# Designing a nanobody against UPF0147 protein ENO35_04000

The target is the archaeal UPF0147 protein ENO35_04000.

Target sequence: MSKAEEELRAVIEVFDDLIGDQSIPRNLRKVITETKEKLMSKKDSLDLRIASAIFALEDLVNDPSLPIHARSSIFTIIGKLESISSSLS

Starting nanobody, numbered sequentially along the chain: QVQLQESGGGLVQAGGSLRLSCTVSGRISSNSAMGWFRQAAGKGREFVAAMRWSGSRTYHTDSVKGRFTISKDSAKNTMYLQMNSLKPEDTAVYYCAHVDPGRAGSVLDAPDNWGQGTQVTVSS

Folding the sequences together gives this model.
Amino acid sequence: MSKAEEELRAVIEVFDDLIGDQSIPRNLRKVITETKEKLMSKKDSLDLRIASAIFALEDLVNDPSLPIHARSSIFTIIGKLESISSSLS
Amino acid sequence: QVQLQESGGGLVQAGGSLRLSCTVSGRISSNSAMGWFRQAAGKGREFVAAMRWSGSRTYHTDSVKGRFTISKDSAKNTMYLQMNSLKPEDTAVYYCAHVDPGRAGSVLDAPDNWGQGTQVTVSS
Repeated sequence: MSKAEEELRAVIEVFDDLIGDQSIPRNLRKVITETKEKLMSKKDSLDLRIASAIFALEDLVNDPSLPIHARSSIFTIIGKLESISSSLS
Repeated sequence: QVQLQESGGGLVQAGGSLRLSCTVSGRISSNSAMGWFRQAAGKGREFVAAMRWSGSRTYHTDSVKGRFTISKDSAKNTMYLQMNSLKPEDTAVYYCAHVDPGRAGSVLDAPDNWGQGTQVTVSS
């Protein structure tokens, strides 16, 4: 298992925590779930999947109904995904 | 309403450089995602690079990292792909693409608008 795949698995655990967080409105949890599913799908290259996920999460943090603690977790995911992207070479 | 026009393709020797341009006409949101894709003869379309129109963070597929750089010039409404250290396997039609903001999942795998493409041919 590559280091990138290990780090991606750790990111998925944070996704799962957010998906289970009932303080987050249902419509936003659905976006989080869809983003996780696209990130795990092997239909596209990992680089594209990471870039797409980061863009979706950036749109999510701008939603005013997102609780502040969830914003922090989402920024952590974005940072980890950027680290994975920069290490792919 | 967003229209994309690529230019700058051509024939170049291996090891050479080209800069592709994608001129955007129409209204583009600062939150839009923009990207470059390529399609070699007989193959599927492949992601090359992406960035947000308003942002500075860039993403490149592994095979072009360190050689290709996506960038933009907002004053000219133009996105670029600087391609250095070109290899024969980079030969393809290069397309620029645009994704409207606010779509669920910012769908880079299914862009809303495409340019017509510009041929890049790298000879050995």

All structures and binding outcomes here are computed predictions, not measurements.

## CDR3, CDR2 and the target helix around Phe55

Candidate 1: what does p.Gly102Leu do in the binder's CDR3 loop, where Gly102 only grazes target Asp59?

Prediction: It scores about level with the starting design, which remains the reference, the best design so far. Leu102 finds no steady partner on the target, so its extra hydrophobic surface probably goes unused.

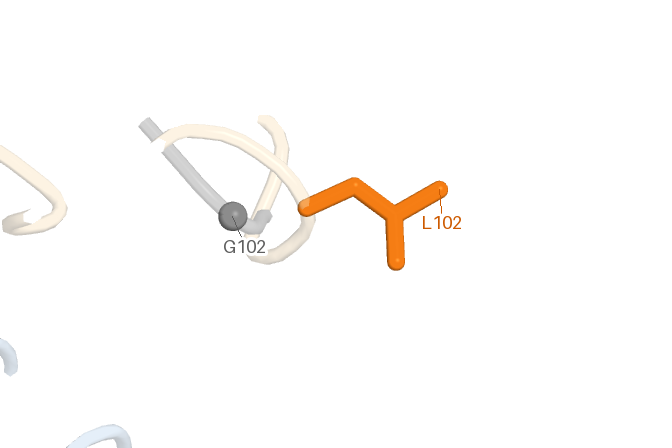
The p.Gly102Leu site, with the old side chain gray and the new one orange; target residues are blue in close-ups, but none is near enough to draw here. The close-ups each come from a single predicted structure, whose polar contacts are dashed; a bond that most other predictions lack is treated as absent in the text.

Candidate 2: how do p.Gly105Glu, p.Ser106Arg and p.Asp109Met fare together? In CDR3, Gly105 brushes target Ser52 and Ala56, Ser106 hydrogen-bonds to target Asp59, and Asp109 sits near the like charge of target Asp44.

Prediction: The score is essentially unchanged. Glu105 makes a backbone hydrogen bond with target Ser52, while Arg106 and Met109 hold no lasting contacts. The new bond and the relief of charge repulsion may offset the bond lost at position 106.

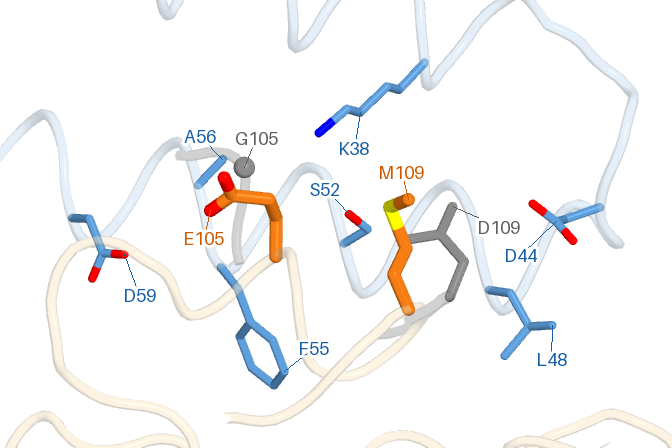
Changes p.Gly105Glu and p.Asp109Met, with target residues including Asp44, Ser52 and Ala56.

Candidate 3: what if p.Gly105Gln alone replaces that glycine beside target Ser52 and Ala56?

Prediction: It comes out roughly even. Gln105 only skims target Glu34, Lys38 and Ala56. Binder Ala50 now rests on target Phe55, and binder Leu108 gains a backbone hydrogen bond with target Ser52, without evident benefit.

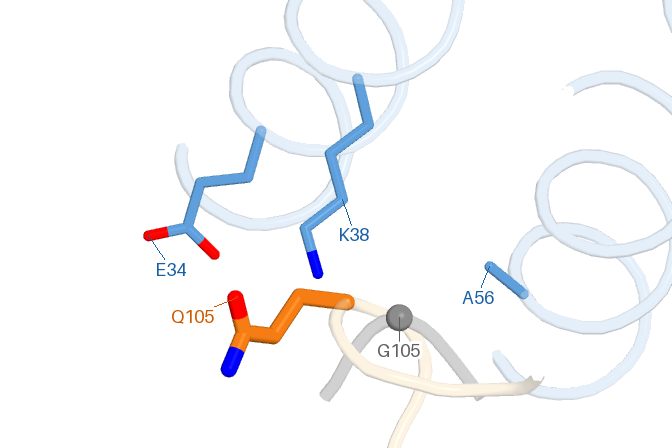
Change p.Gly105Gln with target Glu34, Lys38 and Ala56.

Candidate 4: what does p.Met51Trp do in CDR2, where Met51 has marginal contact with target Phe55?

Prediction: It is neither superior nor inferior by the score. Despite its size, Trp51 hardly reaches Phe55 either. Binder Ala104 gains packing on that ring and a backbone hydrogen bond to target Asp59, but binder Leu108 leaves the ring, possibly an even trade.

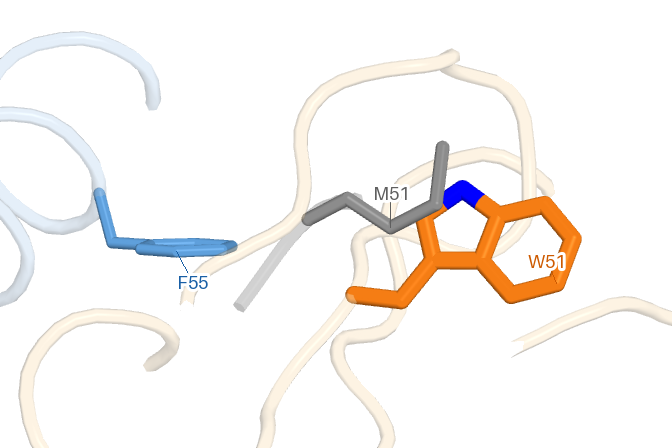
Change p.Met51Trp with target Phe55.

Candidate 5: how does a positive charge, p.Gly105Arg, fare in place of the CDR3 glycine that skims target Ser52 and Ala56?

Prediction: It roughly ties with the reference. Arg105 merely grazes target Lys38, and binder Ala50 settles against target Phe55. None of the long polar side chains tried here seems to find a useful partner.

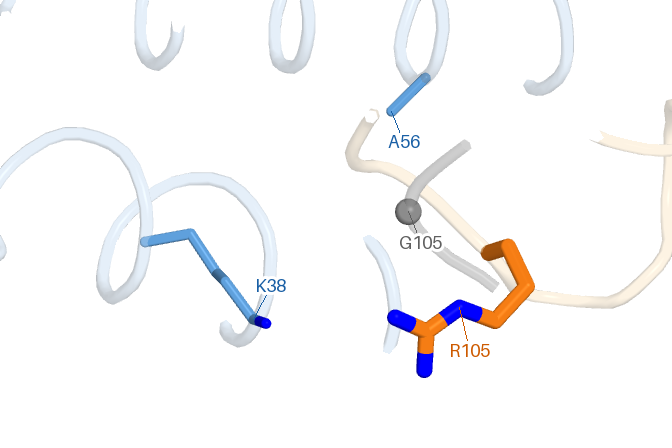
Change p.Gly105Arg with target Lys38 and Ala56.

Candidate 6: what happens when p.Asp109Ser removes the CDR3 negative charge near target Asp44?

Prediction: The score hardly moves. Ser109 lies loosely against target Lys38, Asp44, Leu48 and Ser52. Removing the like-charge pair is apparently not enough by itself.

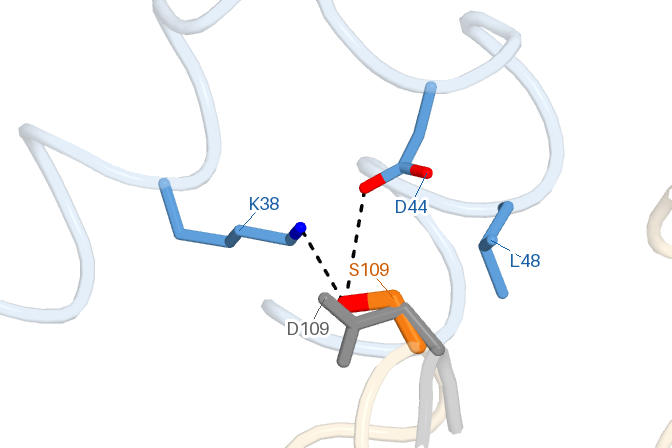
Change p.Asp109Ser with target Lys38, Asp44 and Leu48.

Candidate 7: what follows from p.Ala50Pro in CDR2, where Ala50 lightly touches target Phe55?

Prediction: It finishes about level. Pro50 packs against target Leu48, binder Tyr59 meets target Asp47, and binder Gly102 and Arg103 form backbone hydrogen bonds to target Asp59. Binder Leu108, however, loses its packing with target Ala51 and Phe55, which may cancel those gains.

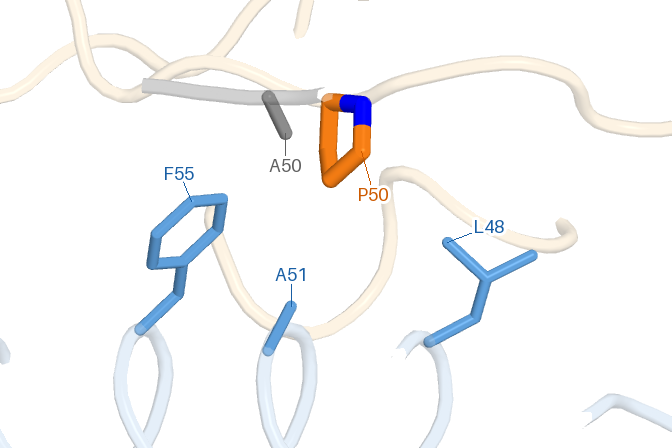
Change p.Ala50Pro with target Leu48, Ala51 and Phe55.

## Binder position 57 and the end of CDR3

Candidate 8: what comes of combining p.Arg57Ser, p.Leu108Pro and p.Asp109Val? Arg57 in CDR2 packs against target Glu82 and forms a salt bridge with it. In CDR3, Leu108 covers target Leu48, Ala51, Ser52 and Phe55, and Asp109 neighbors target Asp44.

Prediction: This candidate is inferior by the score, so the starting design stays the reference. No reliable pose emerges. Proline may spoil the leucine's broad packing or bend the loop, but the three changes cannot be judged separately.

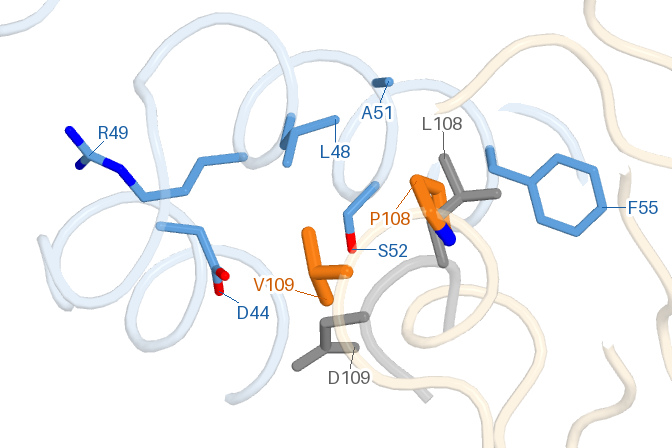
Changes p.Leu108Pro and p.Asp109Val, with target residues including Asp44, Leu48, Ala51 and Phe55.

Candidate 9: what comes of combining p.Met51Leu, p.Arg57Leu and p.Asp109Ile? Binder Met51 grazes target Phe55, Arg57 pairs with target Glu82, and Asp109 lies near target Asp44.

Prediction: It comes out far ahead, and all three changes enter the new reference. The pose shifts. Leu57 lies against target Ile54, Phe55 and Glu58, Ile109 packs against target Asp44 and Ser52, and Leu51 still scarcely meets Phe55. Binder Ala50, Ala104 and Val107 also close around that ring.

Some polar contacts disappear: binder Arg52 loses its salt bridge to target Glu58 and its hydrogen bond to the Phe55 backbone, and binder Lys65 loses its salt bridge to target Asp47. Burying more hydrophobic surface plausibly outweighs these losses, though no single change can take the credit.

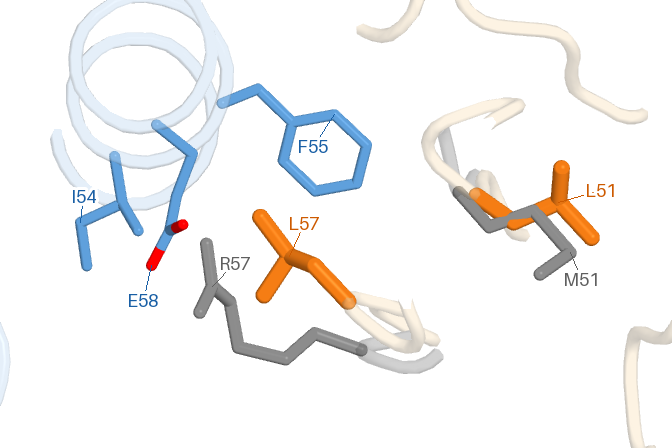
Changes p.Arg57Leu and p.Met51Leu with target Ile54, Phe55 and Glu58, the old binder laid onto the new pose.

Candidate 10: what does p.Leu57Asp do where binder Leu57 rests on target Ile54, Phe55 and Glu58?

Prediction: It falls far behind and cannot be placed with confidence. Aspartate would offer little to the two hydrophobic residues and would probably repel Glu58. Leu57 stays.

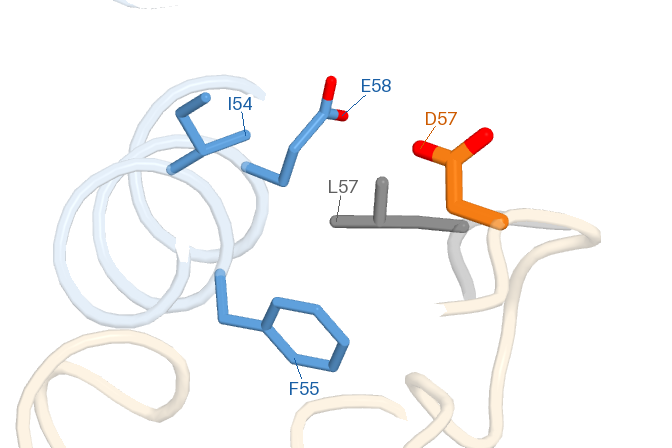
Change p.Leu57Asp with target Ile54, Phe55 and Glu58, the variant laid onto the reference pose.

## The loops around target Asp59

Candidate 11: how does p.Gly102Leu fare in the current reference, where binder Gly102 still only brushes target Asp59?

Prediction: It is superior by the score and becomes the reference. Leu102 packs against target Leu28 and Asp59. Binder residues 102, 103 and 104 all make backbone hydrogen bonds to Asp59, and binder Leu108 gains packing with target Ser52. The same change made no real difference in candidate 1, so the shifted pose has probably brought Leu28 within reach.

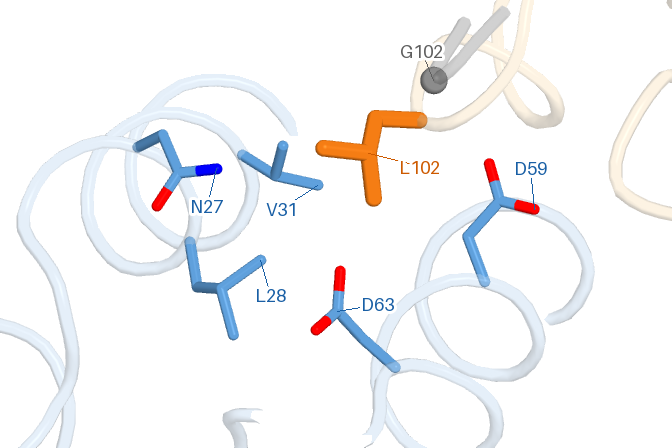
Change p.Gly102Leu with target Asn27, Leu28, Val31, Asp59 and Asp63.

Candidate 12: what if p.Leu102Lys replaces the leucine lying against target Leu28 and Asp59?

Prediction: The result is far inferior by the score. Lys102 keeps the backbone bond to Asp59 and adds a salt bridge with target Asp63, but loses the leucine's packing. Binder Arg103 and Ala104 lose their bonds to Asp59, and binder Arg52 moves its packing from target Glu58 to Asp59. One salt bridge seems poor compensation for a hydrophobic anchor that steadies the loop.

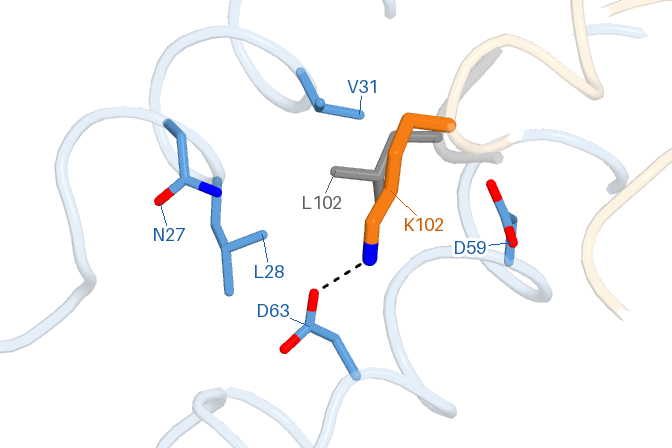
Change p.Leu102Lys, with target residues including Leu28, Asp59 and Asp63.

Candidate 13: what does p.Asn31His do in CDR1, where Asn31 lightly touches target Asp59 and Asn62?

Prediction: It lands far behind the reference, with no dependable pose. The asparagine's faint contacts do not explain so large a drop.

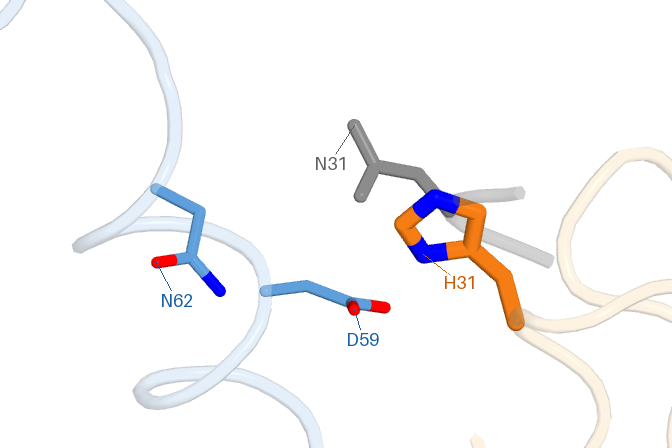
Change p.Asn31His with target Asp59 and Asn62.

Candidate 14: how does a smaller hydrophobic residue, p.Leu102Val, fare where binder Leu102 meets target Leu28 and Asp59?

Prediction: By the score it is far inferior, and its placement is uncertain. Valine is shorter and branches next to the backbone, so it may miss Leu28 or strain the loop. Leu102 stays.

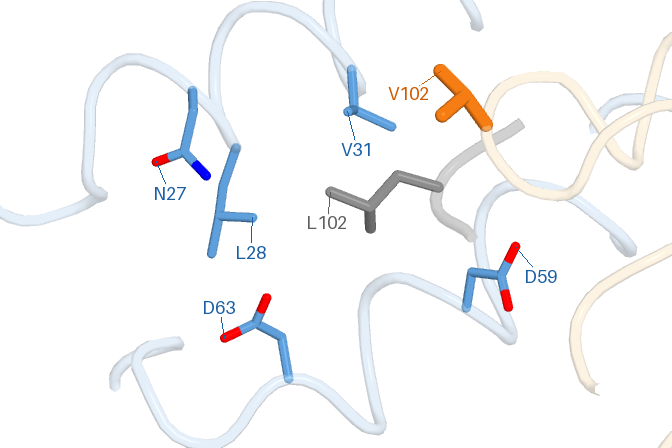
Change p.Leu102Val, with target residues including Leu28, Val31 and Asp59.

## CDR2 beside target Phe55 and Glu58

Candidate 15: what follows from p.Arg52Glu, given that binder Arg52 lies against target Phe55 and Glu58 and forms a salt bridge with target Asp59?

Prediction: It comes out far behind, without a trustworthy pose. Reversing the charge beside two acidic residues likely turns attraction into repulsion, and the reference keeps Arg52.

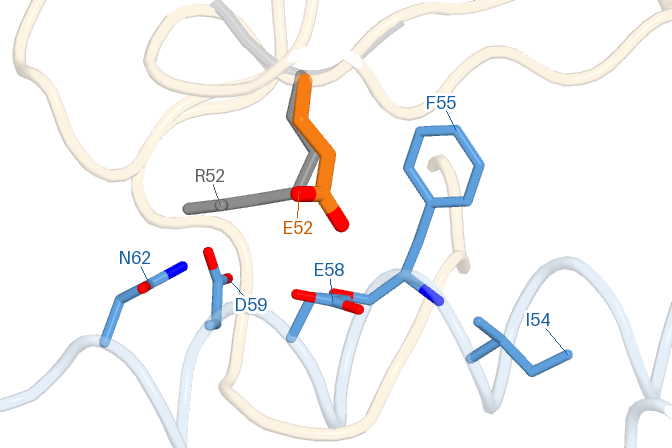
Change p.Arg52Glu laid onto the reference pose, with target residues including Phe55, Glu58 and Asp59.

Candidate 16: what happens when p.Leu51Met restores the original residue where binder Leu51 grazes target Phe55?

Prediction: It comes out ahead and becomes the reference. Met51 itself still hardly meets the target, but binder Arg52 regains its salt bridge with target Glu58, and binder Ser56 adds a hydrogen bond to the same glutamate. The effect is probably indirect, through the way CDR2 sits.

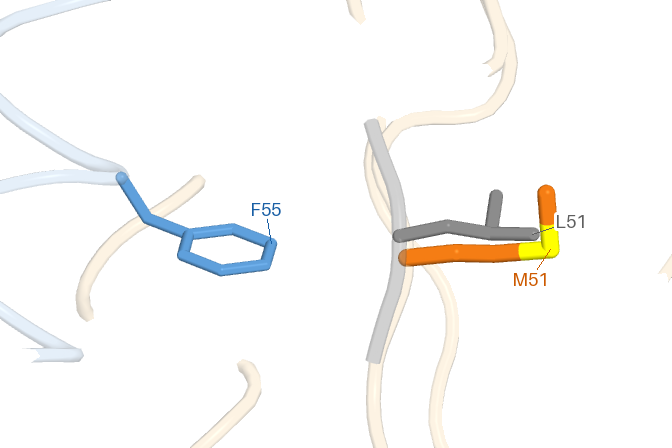
Change p.Leu51Met with target Phe55.

## The whole interface

Candidate 16 is the best design overall, far ahead of the start in the prediction and with a confidently modelled interface. It carries p.Arg57Leu, p.Gly102Leu and p.Asp109Ile.

Final sequence: QVQLQESGGGLVQAGGSLRLSCTVSGRISSNSAMGWFRQAAGKGREFVAAMRWSGSLTYHTDSVKGRFTISKDSAKNTMYLQMNSLKPEDTAVYYCAHVDPLRAGSVLIAPDNWGQGTQVTVSS

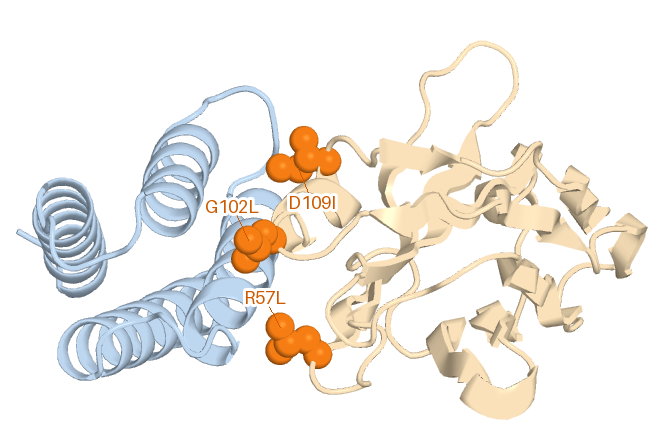
The final complex, with the target pale blue, the binder pale orange and the side chains that differ from the start as orange spheres.

The predictions favor hydrophobic cover for the target helix around Phe55. Binder Ala50, Leu57, Tyr59, Ala104, Val107 and Leu108 surround that ring, while binder Phe47 and Leu108 cover target Leu48. In this pose, binder position 102 favors leucine, which reaches target Leu28 and Val31. Binder Ile109 rests on target Ser52, although its own contribution is never isolated.

For the target's acidic Glu58 and Asp59, the predictions favor a positive charge and hydrogen-bond donors: binder Arg52 bridges both, Ser56 bonds to Glu58, and the backbone of residues 102 to 104 holds Asp59. Methionine is preferred to leucine at binder position 51, apparently as support for this arrangement.

They give no reward for long polar side chains at binder position 105 in the starting design. The choices they suggest avoiding are acidic residues at binder positions 52 and 57, lysine or valine at 102, histidine at 31 and, less certainly, proline at 108.